Scientist: The target is ribonuclease P/MRP protein subunit POP5 from sordariomyceta, possibly just one domain: MVRIKERYLLVKILYPNELGNRSDLPDVVVINQPTTDQLNPAGILRAIRAEVANLFGDYGSGLIEGGNLGVKYFSQATSTFILRISRSSYRLVWAALTFMNSVPVKNGKPCVFRVVHQHVR

The starting binder is an antibody Fv: VH: QVQLVQSGAEVKKPGASVKVSCKASGYTFLHNFNHWVRQAPGQGLEWMGYIFMISGFTKYAQNFQDRVTMTRDTSISTAYMELSRLRSDDTAVYYCARLDLLLFTPALHYWGQGTTVTVSS VL: DIVMSQSPSSLSASVGDRVTITCKSSQSLYYDLKGKNNLAWYQQKPGKSPKLLIYWGSTRASGVPDRFSGSGSGTDFTLTISSLQPEDFATYYCQQNTGGTTFGQGTKLEIK

Computed backbone of the complex, before any changes:
């Protein structure tokens, strides 16, 4: 039996440009605020695939087609999601997340997609 | 404060190979694309390819595909370009240039000083 | 591959002139995710490495004078120098960076 090794990336959506907007809240609460209800797993995947195509072209897009990239968990309230990615392509997805600088929705806020943790299964 | 320092000038005979190095200094992380661009005397800029430093993913221009190899050593932040089966029209200045994902600029912000390669029979 | 065509190949102009250089791509450079065009402009003086002037089609790089402006969208792009200075005599290149990169053939701007 051959198992394809996978990476699980825990990704946090951070809002550093929002610091100072709420003097009644600690900075850690502001930067970690919930994300928009317009964002969903399908939108996250479309944006990642678009950025991979922009950075790496058709070859890179082929590496993340179909079941090679998926969202396993998404929480709007904690602005957190988990990606399941093949071992061979996870660094390309990480690069895409690094280059993405706003929430991928119409009029999305500036943000940072930080990979907080990775697991191998 | 990233500086790209390239290896010194080379003189080669037709049929030989040349390997040019490009070392980054300062606080450079591996989230960058190291591009190679050459310029023959009196001519324009000709893109040869890139290497994504953290993964080693490469993309080569079609007309260099069979002769160029790009590698890197991440421990010393250095990229390499090797061009084989040299001919006289490979005489050029070879530049390395970097697209840094953390600058959010889809452009070659950092350039090396260039390496002159002369191929004479 | 995306082909980049610059026009003109060379031009002569005087200090104080307004000059315009055009660049056409064989495919649209509009990047929907960012709402911007994946197009850059570079200046190169003899014996020197290229210097980034404009990215995203119209955004000036740090330290670039505001007499340099980029415009256009999709397949047609323009670099404009509103009042030419002595230090602006150089060769100018456009560049696309969608999945790979391609430079235009260059435009040599000479003093008249």
């Amino acid at each position: 039996m051959v198992r394809i090794k996978e990476r699980y990336l825990l990704v946090k959506i951070l809002y550093p440009n929002e610091l100072g907007n709420r003097s009644d809240l600690p900075d850690v609460v502001v930067i970690n605020q919930p994300t928009t209800d317009q964002l969903n797993p399908a939108g996250i995947l479309r944006a990642i695939r678009a950025e991979v195509a922009n950075l790496f072209g058709d070859y890179g897009s082929g590496l993340i087609e179909g079941g090679n990239l998926g969202v396993k968990y998404f929480s709007q309230a904690t602005s957190t999601f988990i990606l399941r990615i093949s071992r061979s392509s996870y660094r390309l997805v990480w690069a895409a997340l690094t280059f993405m600088n706003s929430v991928p929705v119409k009029n999305g806020k500036p943000c940072v997609f930080r990979v907080v943790h990775q697991h191998v299964r | 404060q990233v500086q790209l320092v390239q290896s010194g000038a080379e003189v080669k005979k037709p049929g030989a190979s040349v390997k040019v190095s490009c070392k980054a200094s300062g606080y450079t992380f591996l989230h960058n694309f190291n591009h190679w661009v050459r310029q023959a005397p009196g001519q324009g800029l000709e893109w040869m390819g890139y290497i994504f430093m953290i993964s080693g993913f490469t993309k080569y221009a079609q007309n260099f595909q069979d002769r160029v190899t790009m590698t890197r050593d991440t421990s010393i932040s250095t990229a390499y370009m090797e061009l084989s089966r040299l001919r006289s029209d490979d005489t050029a200045v070879y530049y390395c240039a970097r697209l840094d994902l953390l600058l959010f600029t889809p452009a070659l912000h950092y350039w090396g000083q260039g390496t002159t390669v002369t191929v004479s029979s | 591959d995306i082909v980049m065509s610059q026009s003109p190949s060379s031009l002569s102009a005087s200090v104080g002139d307004r000059v315009t250089i055009t660049c056409k791509s064989s495919q649209s450079l509009y990047y929907d995710l960012k709402g911007k065009n994946n197009l850059a402009w570079y200046q190169q003086k003899p014996g020197k490495s290229p210097k980034l002037l404009i990215y995203w089609g119209s955004t000036r790089a740090s330290g670039v004078p505001d007499r340099f402006s980029g415009s256009g969208s999709g397949t047609d792009f323009t670099l404009t120098i509103s009042s030419l200075q002595p230090e602006d005599f150089a060769t100018y290149y456009c560049q696309q960076n969608t999945g790979g990169t391609t430079f235009g053939q260059g435009t040599k701007l000479e003093i008249k």

Where do they meet?

Colleague: On a largely helical surface. Numbering sequentially along each chain, the heavy chain covers the target's hydrophobic Leu55, Phe56, Ala95 and Phe99, while the light chain gathers around its polar Glu51 and Asn54. All structures and effects on binding here are computed, not measured.

Scientist: Let's compare each step with the best design so far, the template. What does heavy P106G do in CDR-H3?

Colleague: It brings a large predicted loss. Heavy Pro106 only grazes target Phe99, yet the variant has no reliable placement. Proline restricts a backbone and glycine frees it, so the loop may depend on that stiffness.

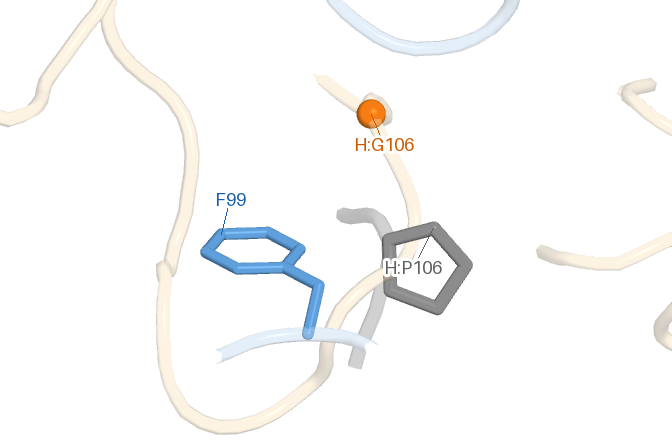
Heavy P106G beside target Phe99, with the old side chain gray, the new one orange and target residues blue. The close-ups each come from a single predicted structure, whose polar contacts are dashed; a bond that most other predictions lack is treated as absent in the text.

Scientist: And heavy F104L, in the same loop?

Colleague: That is expected to be a much weaker binder. Heavy Phe104 rests against target Phe99 and Asn101, and with leucine no dependable complex emerges. Perhaps leucine reaches less far and offers nothing in exchange.

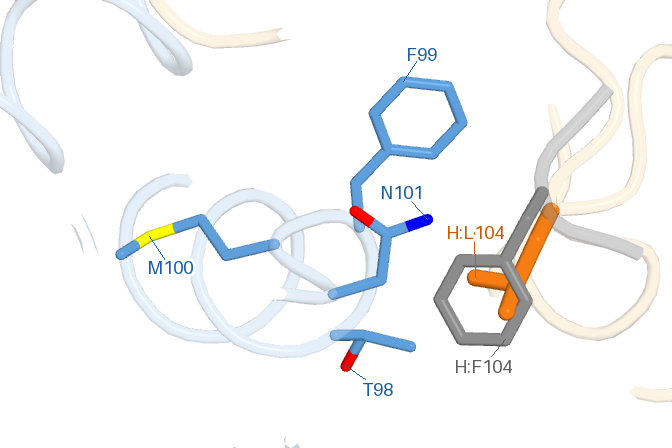
Heavy F104L with target Thr98, Phe99, Met100 and Asn101.

Scientist: What about heavy F33L in CDR-H1?

Colleague: It is expected to reduce affinity sharply. Heavy Phe33 lies against target Leu55 and Phe56. The variant's position is uncertain, but hydrophobicity alone seems insufficient without the ring's size and shape.

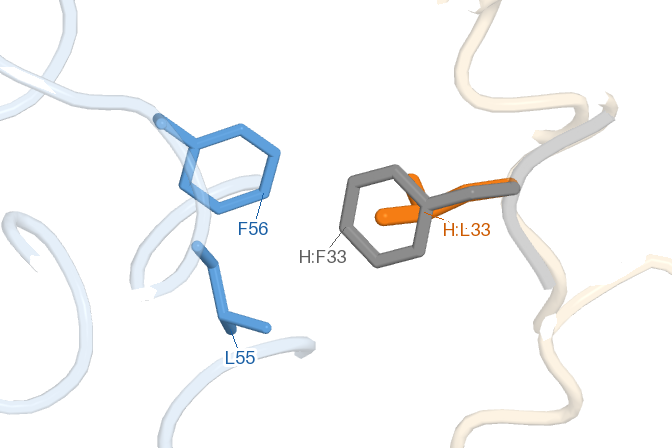
Heavy F33L with target Leu55 and Phe56.

Scientist: How does light L33Y fare in CDR-L1?

Colleague: The predicted loss is large. Light Leu33 contacts target Ala47 and Glu51. Tyrosine may be awkwardly bulky against that helix, though there is no trustworthy structure to show it.

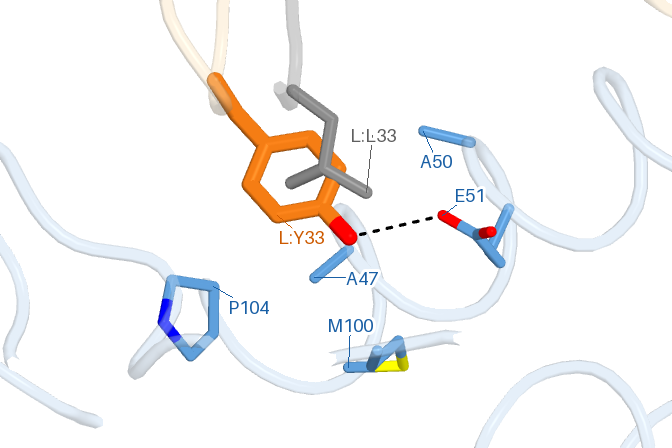
Light L33Y with target Ala47, Ala50, Glu51 and Pro104.

Scientist: Back in CDR-H3, what of heavy F104K?

Colleague: It is expected to enhance affinity, and becomes the template. Where phenylalanine leaned on target Phe99 and Asn101, lysine keeps the Asn101 contact and hydrogen-bonds to the backbone of target Thr98 and Met100. Light Leu33 also picks up target Ala50. Backbone carbonyls near a helix end are often free to accept hydrogen bonds, which may explain why a long side chain tipped with an amine suits this spot and leucine does not.

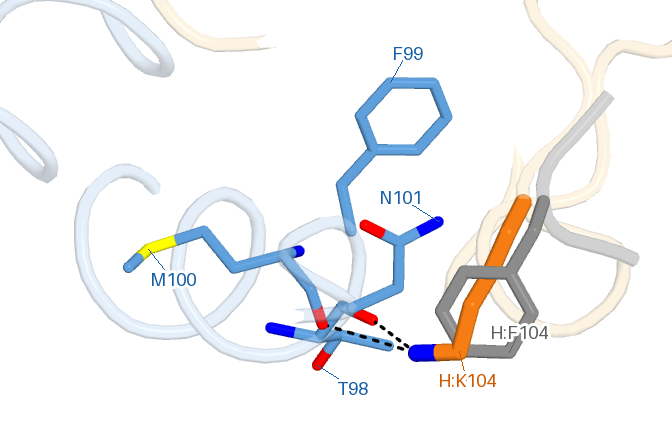
Heavy F104K with target Thr98, Phe99, Met100 and Asn101.

Scientist: On that template, what does light Y31R do in CDR-L1?

Colleague: A far weaker binder is expected. Light Tyr31 lies across target Ala50, Glu51 and Asn54, hydrogen-bonding to Glu51 and to the backbone of Ala50 and Glu51. Arginine could in principle pair with the glutamate, but the variant cannot be placed reliably. Charge apparently does not substitute for the ring and hydroxyl.

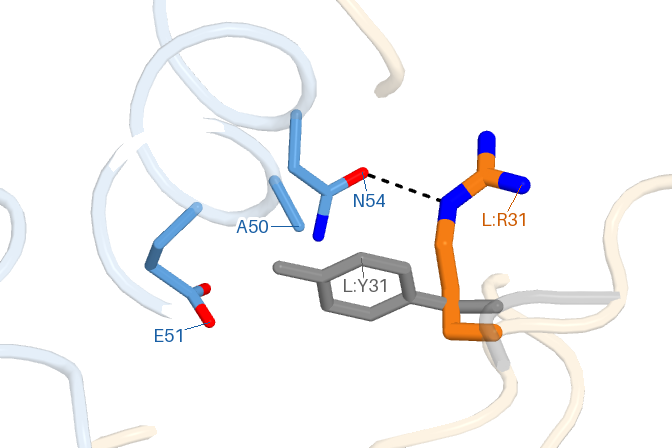
Light Y31R with target Ala50, Glu51 and Asn54.

Scientist: And light G99L in CDR-L3?

Colleague: That is a predicted loss. Light Gly99 makes a backbone-to-backbone hydrogen bond with target Asn54, whereas leucine touches target Gly57 instead. Adding a side chain probably shifts the loop out of bonding position.

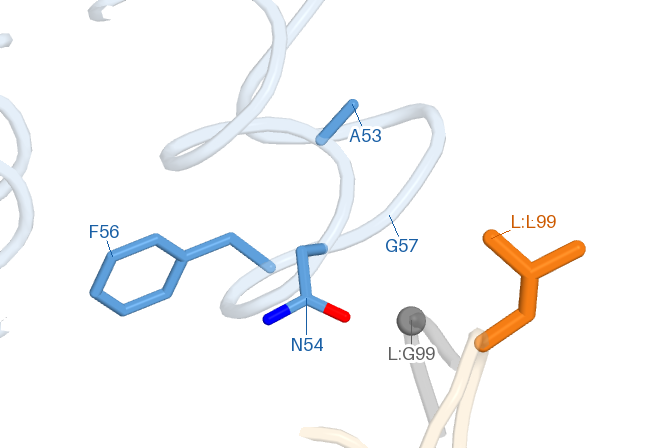
Light G99L with target Ala53, Asn54, Phe56 and Gly57.

Scientist: What happens with heavy F33G in CDR-H1?

Colleague: It is expected to reduce affinity greatly. Glycine gives up the ring's contacts with target Leu55 and Phe56. Heavy Leu101 also loses target Leu55 and Ala95, and heavy Ser55 loses target Arg91. New contacts from heavy Tyr50 and Lys104 do not compensate. Together with the leucine replacement, this suggests the ring supports the surrounding interface.

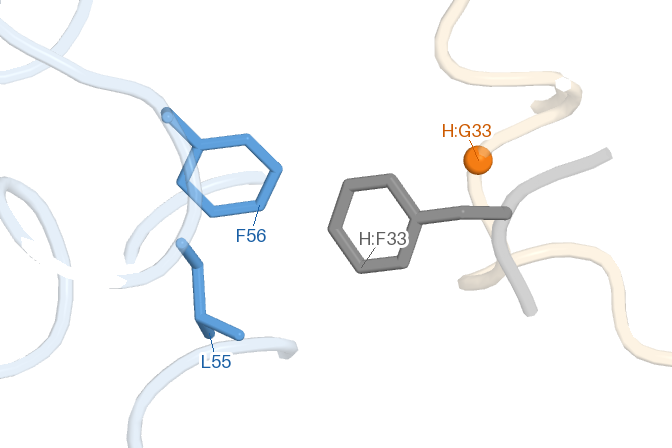
Heavy F33G with target Leu55 and Phe56.

Scientist: How about light N38S in CDR-L1?

Colleague: Predicted affinity is essentially unchanged, and the template stays. Light Asn38 hydrogen-bonds to target Asn54, which the shorter serine hardly reaches. Meanwhile heavy Phe57 gains target Leu92, and light Leu33 loses target Ala50. Either that bond contributes little or the shifts offset each other.

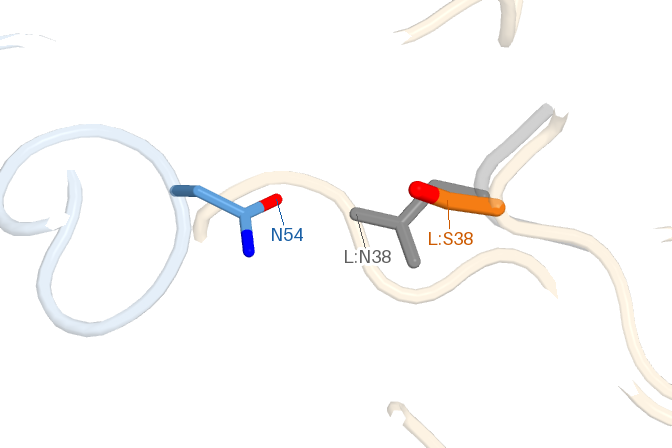
Light N38S with target Asn54.

Scientist: What does heavy I54L do in CDR-H2?

Colleague: This variant is expected to be a stronger binder and is the new template. Both isomers sit against target Arg91, so the local contact does not explain it. Elsewhere, heavy His31 and Leu102 now meet target Thr98, and heavy Phe57 meets target Leu92. Moving the side chain's branch away from the backbone may let the heavy loops settle more closely.

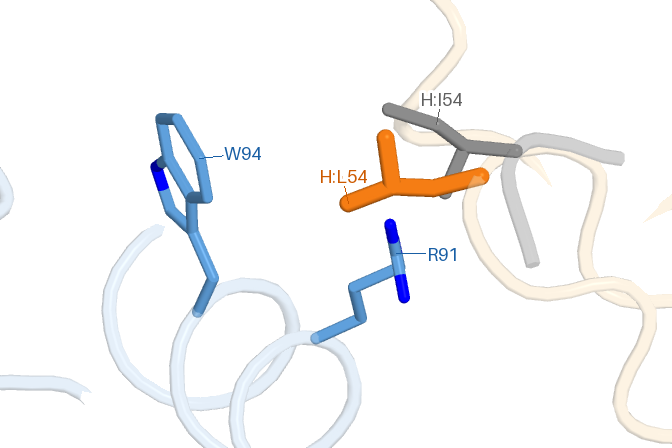
Heavy I54L with target Arg91 and Trp94.

Scientist: And light K34F in CDR-L1?

Colleague: A large loss is predicted. Light Lys34 forms a salt bridge with target Glu51, and both touches target Phe99 and hydrogen-bonds to its backbone. Phenylalanine can supply neither polar interaction, which may be why no convincing bound arrangement appears.

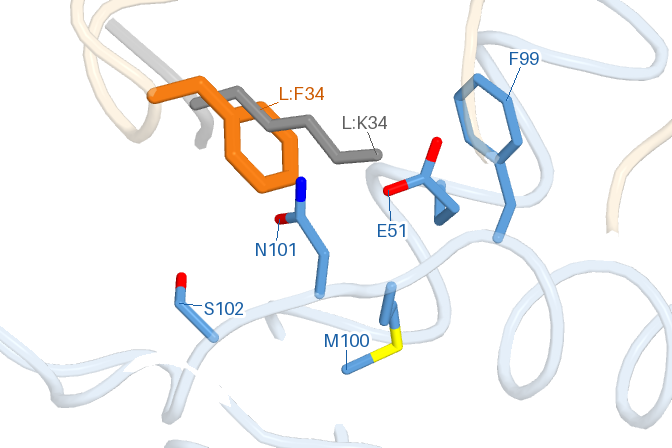
Light K34F, laid onto the earlier design's pose, with target Glu51, Phe99, Met100 and Asn101.

Scientist: What about heavy H31Y in CDR-H1?

Colleague: It is expected to reduce affinity. Both rings contact target Trp94 and Thr98, but only histidine hydrogen-bonds to Thr98. Heavy Leu101 and Leu102 also lose that threonine, and heavy Lys104 loses target Phe99. The larger ring may nudge CDR-H3 away.

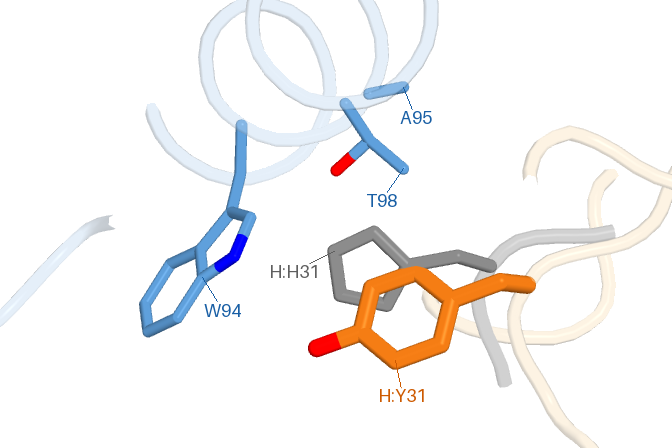
Heavy H31Y with target Trp94, Ala95 and Thr98.

Scientist: How does light T98Y fare in CDR-L3?

Colleague: Expected affinity is about level, so the template keeps threonine. Tyrosine turns a glancing touch on target Asn54 into real packing. However, heavy Phe57 loses target Leu92, and light Lys34 and Trp56 stop pressing against target Phe99, plausibly cancelling any benefit.

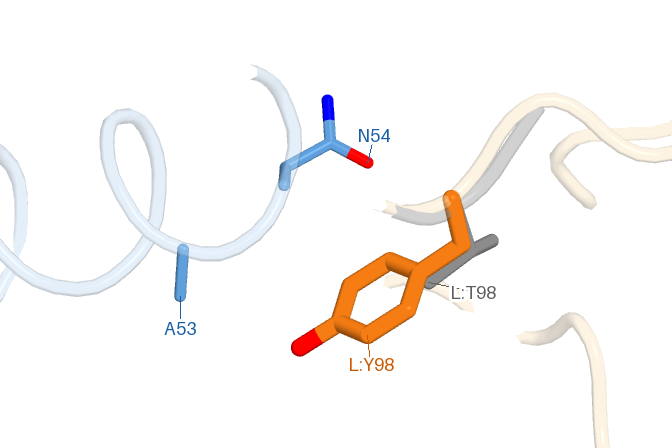
Light T98Y with target Ala53 and Asn54.

Scientist: What does light L33Y in CDR-L1 do on the current template?

Colleague: It is expected to give a weaker binder, though the drop is milder than in the earlier step. Tyrosine keeps target Ala47 and reaches Ala50 and Pro104, but gives up Glu51, while heavy Phe57 loses target Leu92. On both templates, leucine seems the better fit against this helix.

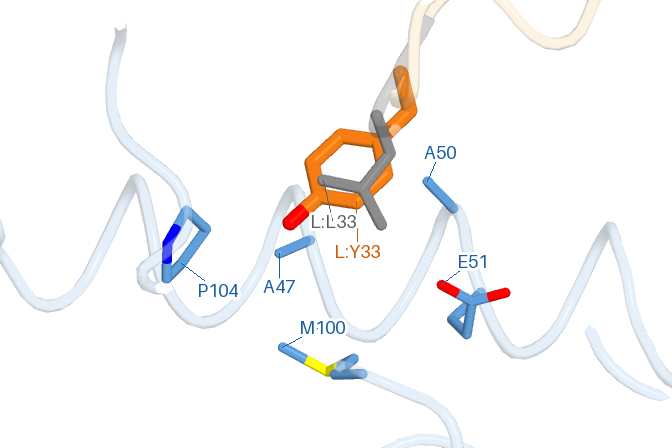
Light L33Y with target Ala47, Ala50, Glu51 and Pro104.

Scientist: And light Y31V, in that same loop?

Colleague: That gives a predicted loss. Valine merely brushes target Asn54, without tyrosine's packing and hydrogen bonds at target Ala50 and Glu51. Light Asn38 also loses its bond to target Asn54, and heavy Phe57 its contact with target Leu92. Like the arginine replacement, this points to a need for tyrosine's combination of ring and hydroxyl.

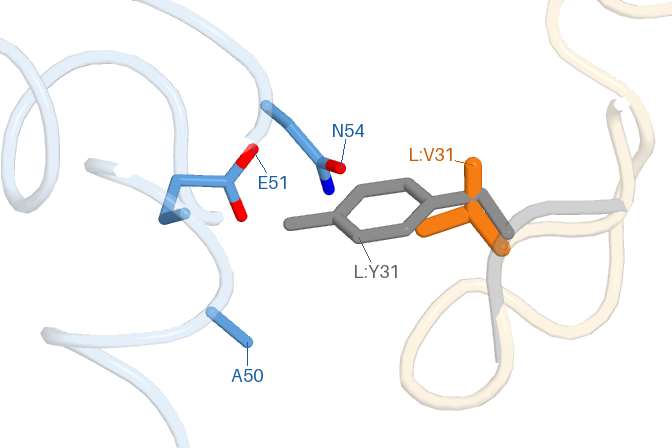
Light Y31V with target Ala50, Glu51 and Asn54.

Scientist: What of light T101S in CDR-L3?

Colleague: It is a predicted gain and is carried forward. Neither threonine nor serine makes lasting contact with the target, and the only change elsewhere is that light Trp56 loses target Phe99. The contacts do not explain this result.

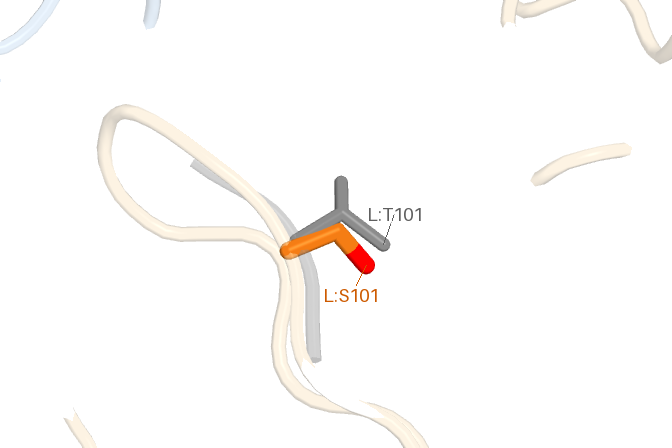
Light T101S, with no target residue close enough to be drawn.

Scientist: Which design ranks highest overall?

Colleague: The one combining heavy F104K, heavy I54L and light T101S: VH: QVQLVQSGAEVKKPGASVKVSCKASGYTFLHNFNHWVRQAPGQGLEWMGYIFMLSGFTKYAQNFQDRVTMTRDTSISTAYMELSRLRSDDTAVYYCARLDLLLKTPALHYWGQGTTVTVSS VL: DIVMSQSPSSLSASVGDRVTITCKSSQSLYYDLKGKNNLAWYQQKPGKSPKLLIYWGSTRASGVPDRFSGSGSGTDFTLTISSLQPEDFATYYCQQNTGGSTFGQGTKLEIK

It is expected to be a much stronger binder than the start, and its interface is predicted with confidence.

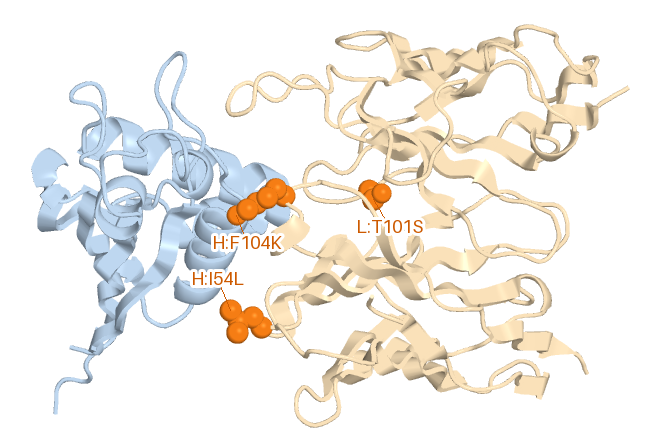
The whole final complex, with the target pale blue, the binder pale orange and side chains that differ from the start as orange spheres.

Scientist: So what does this target want from a binder?

Colleague: The predictions favor hydrophobic packing bordered by well-placed hydrogen bonds. On the heavy chain, that means the aromatic Phe33 against target Leu55 and Phe56, accompanied by Phe52, Phe57 and Leu101, which no step varies. They also favor heavy His31 bonding to target Thr98, heavy Leu54 beside target Arg91, heavy Lys104 reaching the backbone of target Thr98 and Met100, and the rigid heavy Pro106.

On the light chain, they favor the ring and hydroxyl of Tyr31, the aliphatic Leu33 and the positive Lys34 around target Glu51. Light Gly99 suits the backbone bond to target Asn54, and light Ser101 is preferred for reasons that remain unclear. Light positions 38 and 98 look more tolerant.

They argue against shrinking heavy Phe33, loosening heavy Pro106, putting leucine at heavy 104, swapping light Tyr31 for arginine or valine, or making light Lys34 hydrophobic. Extra bulk at heavy 31, light 33 or light 99 is also expected to reduce affinity, even where it brings new contacts.